Changes to a minibinder against Sinobacterium glutaredoxin

The target was glutaredoxin from Sinobacterium.

Target sequence: MLKITLYSADKCPHCKSAKAFLKQRKLAFVELNVDRNRRAAKELQRLGARGLPFIVIGQQSLSGFDVKKLERMIASQQR

Starting minibinder: GEEEEEEGEGDFEREVRRVLRREVEDFADNVDLEPEDEEEFQRDVDRAIRRIIRRLRRRRGRLDDDDIDDMEDEFFDLFEDFFDRLERRER

In silico complex, binder last:
Amino acid sequence: MLKITLYSADKCPHCKSAKAFLKQRKLAFVELNVDRNRRAAKELQRLGARGLPFIVIGQQSLSGFDVKKLERMIASQQR
Amino acid sequence: GEEEEEEGEGDFEREVRRVLRREVEDFADNVDLEPEDEEEFQRDVDRAIRRIIRRLRRRRGRLDDDDIDDMEDEFFDLFEDFFDRLERRER
């Protein structure tokens, strides 16, 4: 099982798109909403993310929702 | 012992379960748990909730912001640990 972590917020227009993308592909993920979870907010800052959504897959990460980059990240982990 | 779970503790348990229910539902939906894994997950959730309630009773306190942070941290760890166990099983 591929571990995907999605950092999100309430005021994050692309976070909804990222969740929809993952759900459509039936990819399991843990969502951490930084407006509802203070620890997640601190981790986001520690990780150096410059924007949301911030998606972690294995040891790779992606700031922002980019379908092509996300597809490549997912494919590299499934090989 | 005079402090039964008739009035104040019942309200605490309901409030704790209400707050955690949303996060528990979100995790289960986002992971799309198989039925037997969901049963295991719910048992872990119930055990964690009971531990939280027992700790609050021992402190004889009301839920404050620090207690809520502790609850959020415990369930953050619970979700991560459960996901890691699923990943390692490779069912």
């Amino acid at each position: 099982m591929l571990k995907i972590t999605l950092y999100s917020a309430d005021k994050c227009p692309h976070c909804k798109s990222a969740k929809a993308f993952l759900k459509q592909r039936k990819l399991a993920f843990v969502e951490l909403n930084v407006d509802r979870n203070r620890r997640a907010a601190k981790e986001l800052q520690r990780l150096g993310a410059r924007g949301l959504p911030f998606i972690v897959i294995g040891q790779q990460s992606l700031s922002g929702f980019d379908v092509k980059k996300l597809e490549r990240m997912i494919a590299s982990q499934q090989r | 012992g005079e402090e039964e779970e008739e009035e104040g503790e019942g309200d605490f348990e309901r409030e704790v379960r209400r707050v955690l229910r949303r996060e528990v539902e979100d995790f289960a939906d986002n992971v799309d748990l198989e039925p037997e894994d969901e049963e295991e997950f719910q048992r872990d959730v119930d055990r964690a909730i009971r531990r939280i309630i027992r700790r609050l009773r021992r402190r004889r306190g009301r839920l404050d912001d620090d207690d809520i942070d502790d609850m959020e941290d415990e369930f953050f760890d619970l979700f991560e640990d459960f996901f890691d166990r699923l990943e390692r099983r490779e069912r």

All structures and effects on binding described here were computed rather than measured.

1. The first change was E80->H, in the binder's third helix, where the glutamate formed a salt bridge with target K3. Given this change, the binder was predicted to bind far better, and the variant became the working design. H80 hydrogen-bonded to K3 and lay against target T5, so the ring probably suited this strand by offering both a polar contact and a packing surface. Elsewhere, binder N30 gained hydrogen bonds to target K23 and E31, and binder E72 to the backbone of target R38, while binder L86 left target M1.

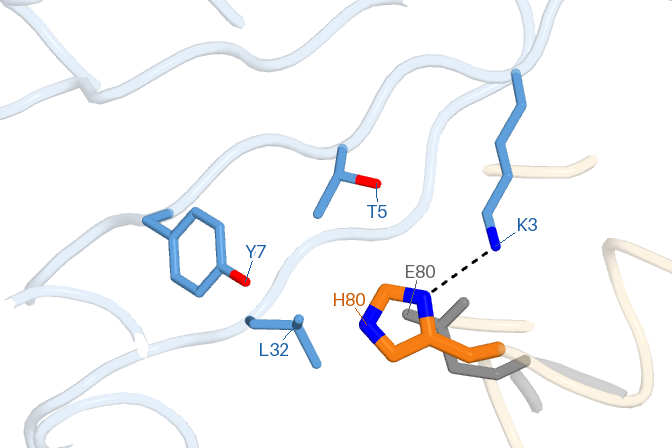
E80->H near target K3, T5, Y7 and L32, with the old side chain gray, the new one orange and target residues blue. In every panel, a dashed line is a polar contact in that particular model; the text goes by what most predictions agree on, which may be fewer bonds.

2. F76->S/D84->F altered the same helix. F76 rested against target L32, R39, A40 and E43, and D84 paired with target K3. Engineered into the working design, the pair greatly loosened predicted binding and was dropped. No reliable pose emerged. Serine could hardly fill the space of a phenyl ring, but the lost charge pair may also have mattered.

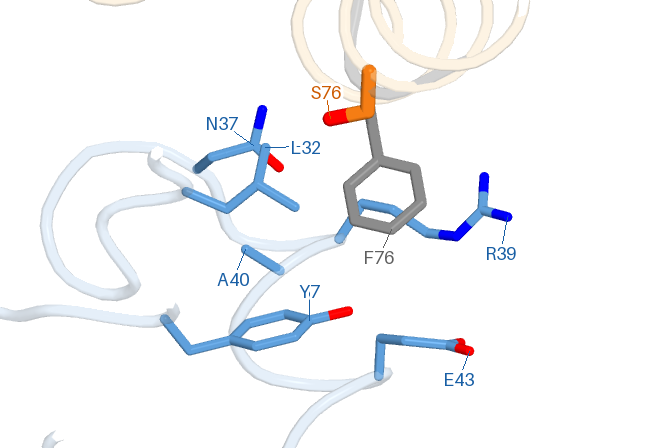
F76->S near target L32, R39, A40 and E43, with the variant laid onto the earlier design's pose.

3. D65->R/E72->V also fell in the third helix. D65 had no steady partner, while E72 touched target N37 and hydrogen-bonded to it and to the R38 backbone. The pair was predicted to leave a much poorer binder and was not kept. The complex could not be modelled with confidence. Arginine may have been repelled by target R38 and R39, and valine lacked a side chain able to hydrogen-bond.

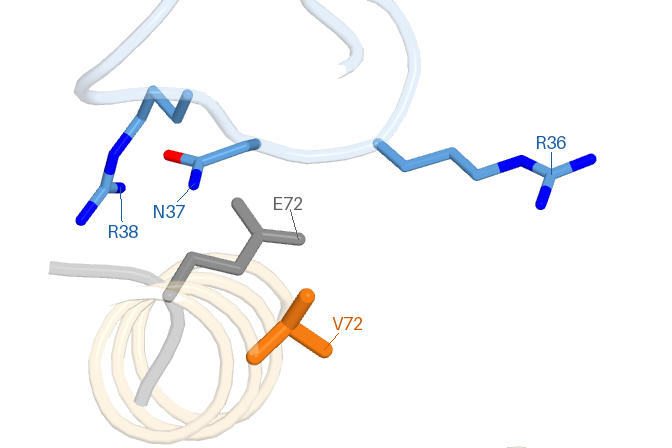
E72->V near target R36, N37 and R38.

4. N30->D changed a first-helix residue that hydrogen-bonded to target K23 and E31 and met target F29 through both packing and a backbone hydrogen bond. Relative to the working design, it made a far weaker predicted binder, with no dependable pose, and was discarded. Aspartate has nearly the same shape, so the likely trouble was chemical: an amide donor had become a negative charge facing E31.

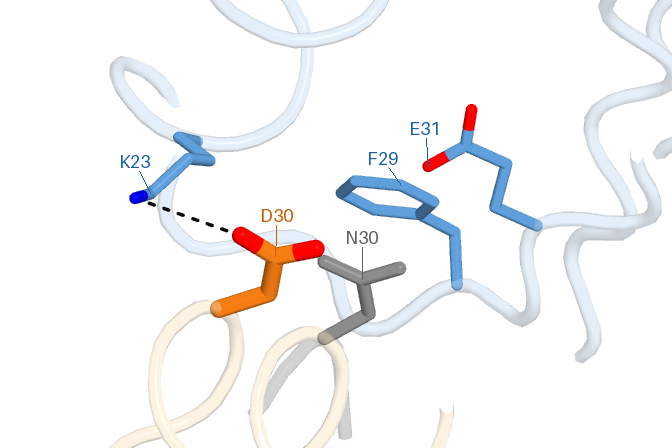
N30->D near target K23, F29 and E31.

5. V31->N/F83->A involved the first and third helices. V31 only grazed target A28 and F29, whereas F83 covered target M1, K3, A28, F29 and V30. With both changes, the binder was expected to bind better, and this became the working design. The pose shifted, leaving A83 just brushing A28, while N31 sat against A28 and hydrogen-bonded to the F29 backbone. Binder D29 traded its salt bridge with target K23 for a backbone hydrogen bond, D32 took up that charge pairing, and D65 reached target R38. Binder N30 lost its hydrogen bonds to K23 and the F29 backbone. Removing the ring may have let the binder resettle with N31 against the target loop, though neither change was tested alone.

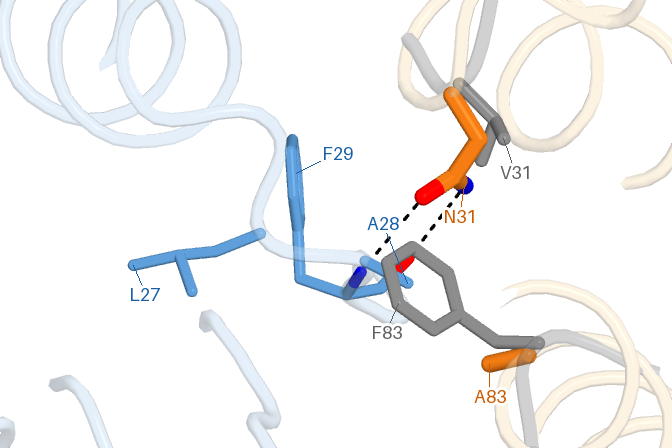
V31->N/F83->A near target L27, A28 and F29, with the old binder laid onto the new pose.

6. In R22->M/F79->H, the first-helix arginine lay against target R36 despite their like charges, and the third-helix phenylalanine touched target V30. Together the changes sharply weakened modelled binding and were set aside. The binder's placement became uncertain. Any relief of repulsion was perhaps outweighed by putting a more polar ring against V30.

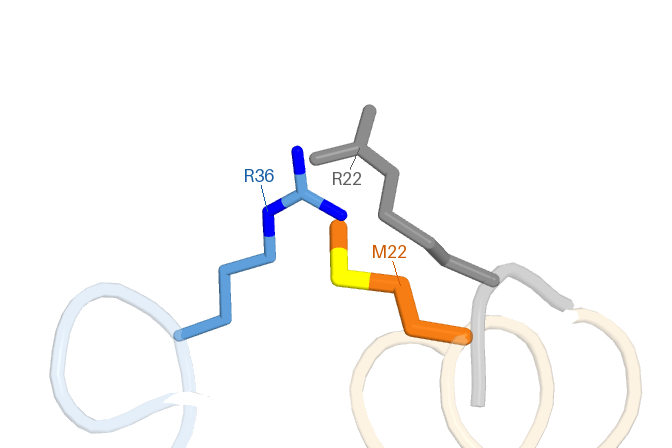
R22->M beside target R36.

7. E72->N/R91->Q changed one residue that now simply rested against target N37 and another, at the binder's C terminus, with no lasting contact. The variant was predicted to be a better binder and became the working design. N72 stayed against N37, Q91 remained free, and binder E23 gained a salt bridge to target R36. The shorter, neutral amide may have fitted better beside N37, but the contacts did not clearly explain the gain.

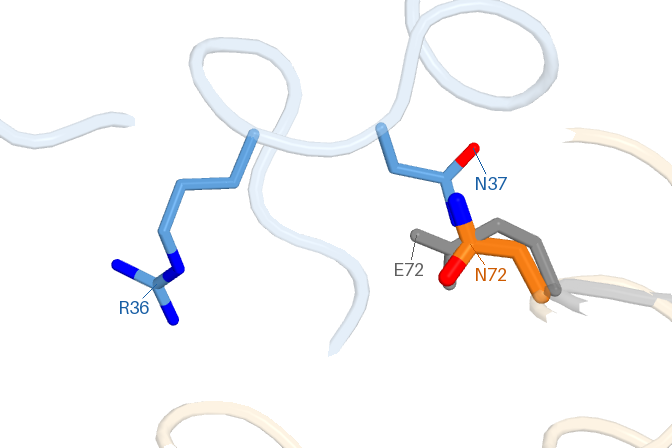
E72->N near target R36 and N37.

8. N30->D was tried in this newer background, where the asparagine touched target F29 and hydrogen-bonded to target E31. It again made a far poorer binder in the prediction, gave no trustworthy pose and was rejected. The K23 hydrogen bond was already absent, which pointed to the encounter with E31 as the likelier cause on both occasions.

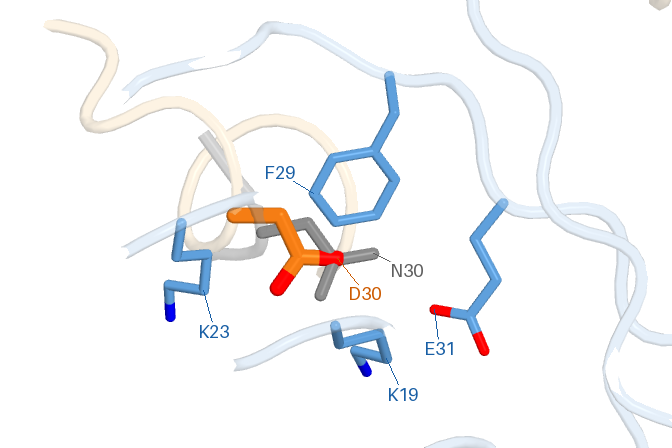
N30->D near target K19, K23, F29 and E31.

9. I52->V/F76->Q combined a second-helix position lacking steady target contact with the phenylalanine now seated on target T5, V30 and L32. So changed, the binder was expected to bind far worse, and the working design stood. V52 stayed clear of the target. Q76 retained L32 and hydrogen-bonded to target R39, but lost T5 and V30. Binder N72 and E87 picked up contacts with target R39 and A28, respectively, while binder D65, D66 and D69 all let go of target R38. A polar side chain probably served this largely nonpolar patch poorly, although I52->V could have disturbed the binder's own packing.

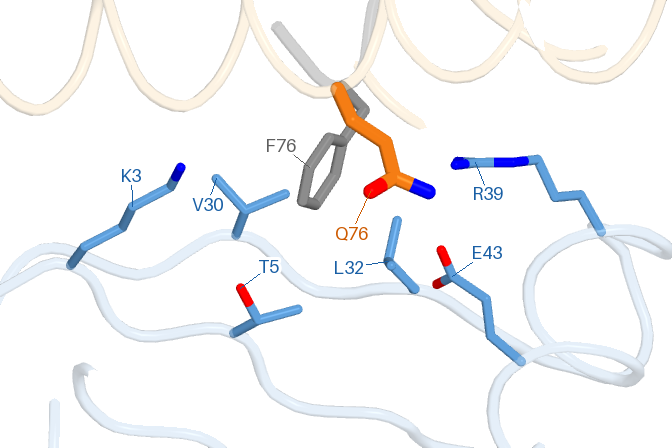
F76->Q near target T5, V30, L32 and R39.

10. N30->D/F76->Q replaced both the amide contacting target F29 and E31 and the ring contacting target T5, V30 and L32. Built into the working design, the pair loosened computed binding greatly and was not retained. No convincing pose was found. N30->D alone had done as much, so this said little more about position 76.

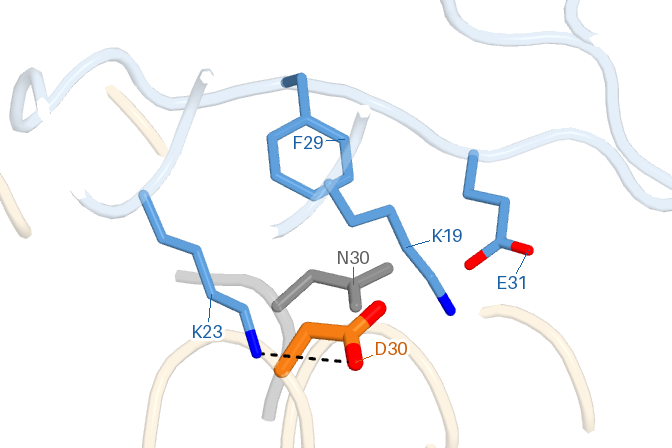
N30->D, from the paired variant, near target K19, K23, F29 and E31.

11. G10->P/E87->Q changed a binder loop glycine with no steady target contact and a third-helix glutamate that skimmed target M1, L2 and A28. The result was predicted to be a better binder and was adopted as the working design. P10 also made no steady contact, but Q87 hydrogen-bonded to the L2 backbone. Unlike glutamate, glutamine can donate to a backbone carbonyl, which may explain the gain. Proline could also have stiffened the loop.

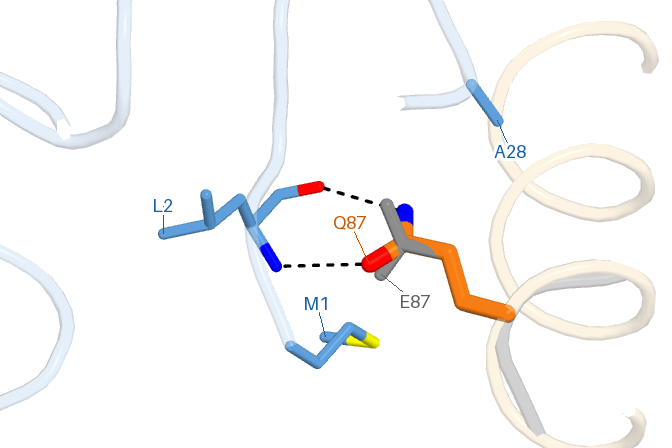
E87->Q near target M1, L2 and A28.

12. N31->F/H80->Q removed the asparagine that met target A28 and the F29 backbone, along with the histidine that lay against target K3 and V30 and hydrogen-bonded to T5. This made a much worse predicted binder than the working design and was abandoned. The docking was unreliable. Phenylalanine could not reproduce N31's hydrogen bond and may have crowded the loop, while glutamine lacked the flat ring of H80.

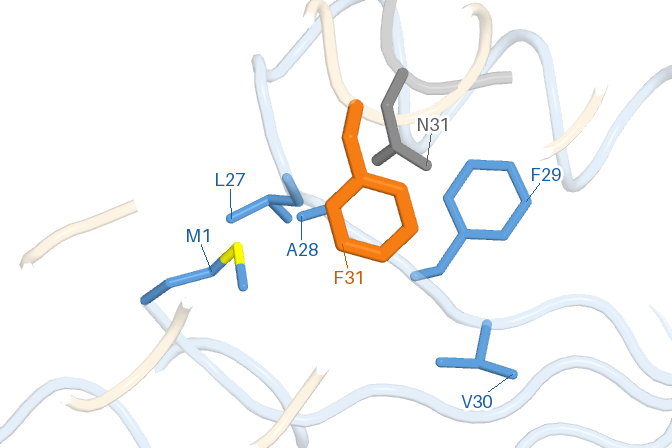
N31->F near target A28, F29 and V30.

13. D69->E/E90->A lengthened a third-helix aspartate that bridged target R38 and R39, and trimmed a glutamate in marginal contact with target K26. With these changes, the binder was predicted to bind far worse, so neither was carried forward. E69 paired with target K42 instead, and A90 had no steady partner. Binder H80 gained packing against target T5, but the salt bridges from binder E23 to target R36 and binder D66 to target R38 disappeared. The extra methylene probably carried the charge away from the arginine pair.

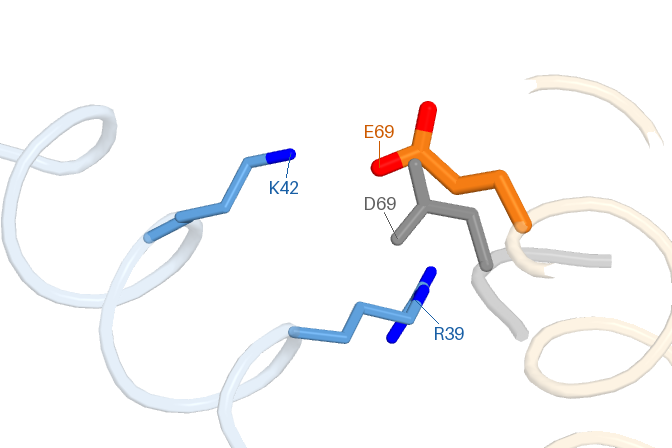
D69->E near target R39 and K42, with the old binder laid onto the new pose.

14. E23->G/Q87->E replaced the first-helix glutamate paired with target R36 and the glutamine bonded to the backbone of target L2. Introduced together, they greatly weakened predicted binding, and the working design stayed. No pose was well supported. Glycine may have destabilized the helix as well as removing a contact, and the return to glutamate took away a donor at position 87.

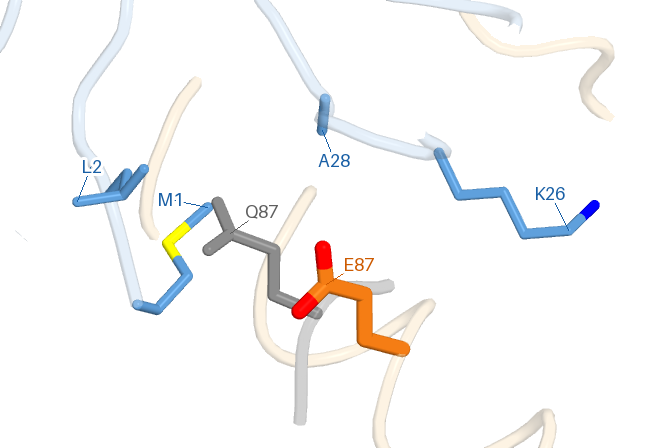
Q87->E near target M1, L2, K26 and A28.

15. Q87->R/E90->S changed the same partner of the target L2 backbone, plus the glutamate at the fringe of target K26. Predicted binding was left about the same, and the variant was not adopted. R87 lay against target M1 and L2 and hydrogen-bonded to the backbones of L2 and A28, while S90 made no steady contact. Arginine apparently could stand in as a donor, but its additional contacts brought no evident benefit.

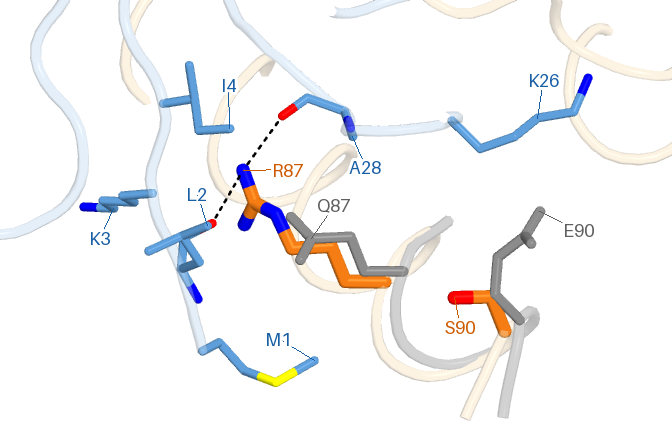
Q87->R/E90->S near target M1, L2, K26 and A28.

16. D26->H/F79->W changed a first-helix aspartate, paired with target R36 but close to the like-charged target E31, and enlarged the ring touching target V30. The pair made a far poorer modelled binder and was discarded. No credible pose remained to inspect. Tryptophan may have been too bulky beside V30, or histidine a poor substitute opposite R36.

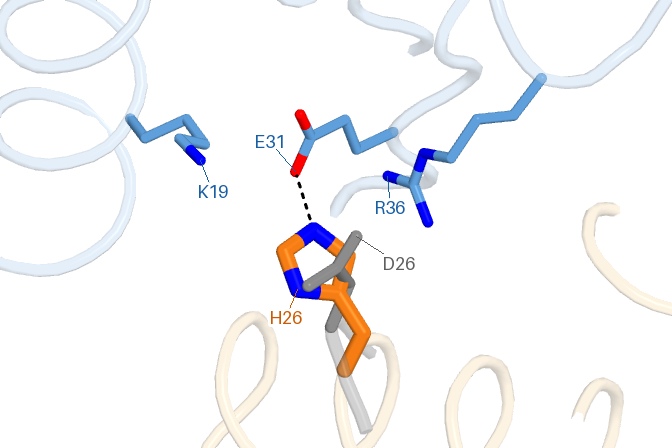
D26->H near target K19, E31 and R36.

17. E23->K/E90->D reversed the charge paired with target R36 and shortened the side chain that brushed target K26. Given both, the binder was expected to bind about as before, and the working design was retained. K23 of the binder hydrogen-bonded to the R36 backbone, D90 had no steady contact, and binder D26 lost its salt bridge to R36. Charge pairing with R36 thus seemed replaceable, suggesting that the setback in variant 14 came more from glycine itself or from Q87->E.

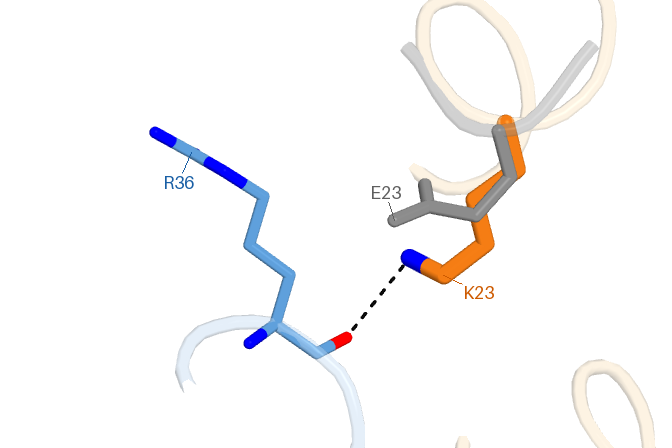
E23->K beside target R36.

The best design overall was variant 11, carrying G10->P/V31->N/E72->N/E80->H/F83->A/E87->Q/R91->Q. It was predicted to bind far better than the starting design, with a confidently modelled interface.

Final sequence: GEEEEEEGEPDFEREVRRVLRREVEDFADNNDLEPEDEEEFQRDVDRAIRRIIRRLRRRRGRLDDDDIDDMNDEFFDLFHDFADRLQRREQ

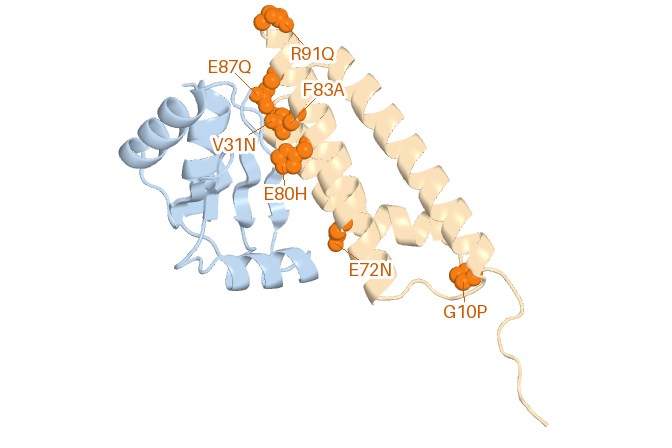
The final complex, with the target pale blue, the binder pale orange and side chains that differ from the start as orange spheres.

Against this target, the predictions favored rings over the strand surface formed by K3, T5, V30 and L32: phenylalanine at binder positions 76 and 79, and histidine at 80. Along target residues A28 to E31, they favored asparagines at binder 30 and 31, the latter together with a small residue at 83. Binder 87 did best with a donor for the target L2 backbone, either glutamine or arginine. The target's R38 and R39 were met by binder aspartates 65, 66, 69, 70 and 73, with N72 beside target N37, and binder D32 paired with target K23.

The clearest thing to avoid was aspartate at binder 30, opposite target E31. The predictions also disfavored polar replacements at 76, histidine or tryptophan at 79, phenylalanine at 31, arginine at 65, glutamate at 69 and glycine at 23, though each of these was seen only alongside another change.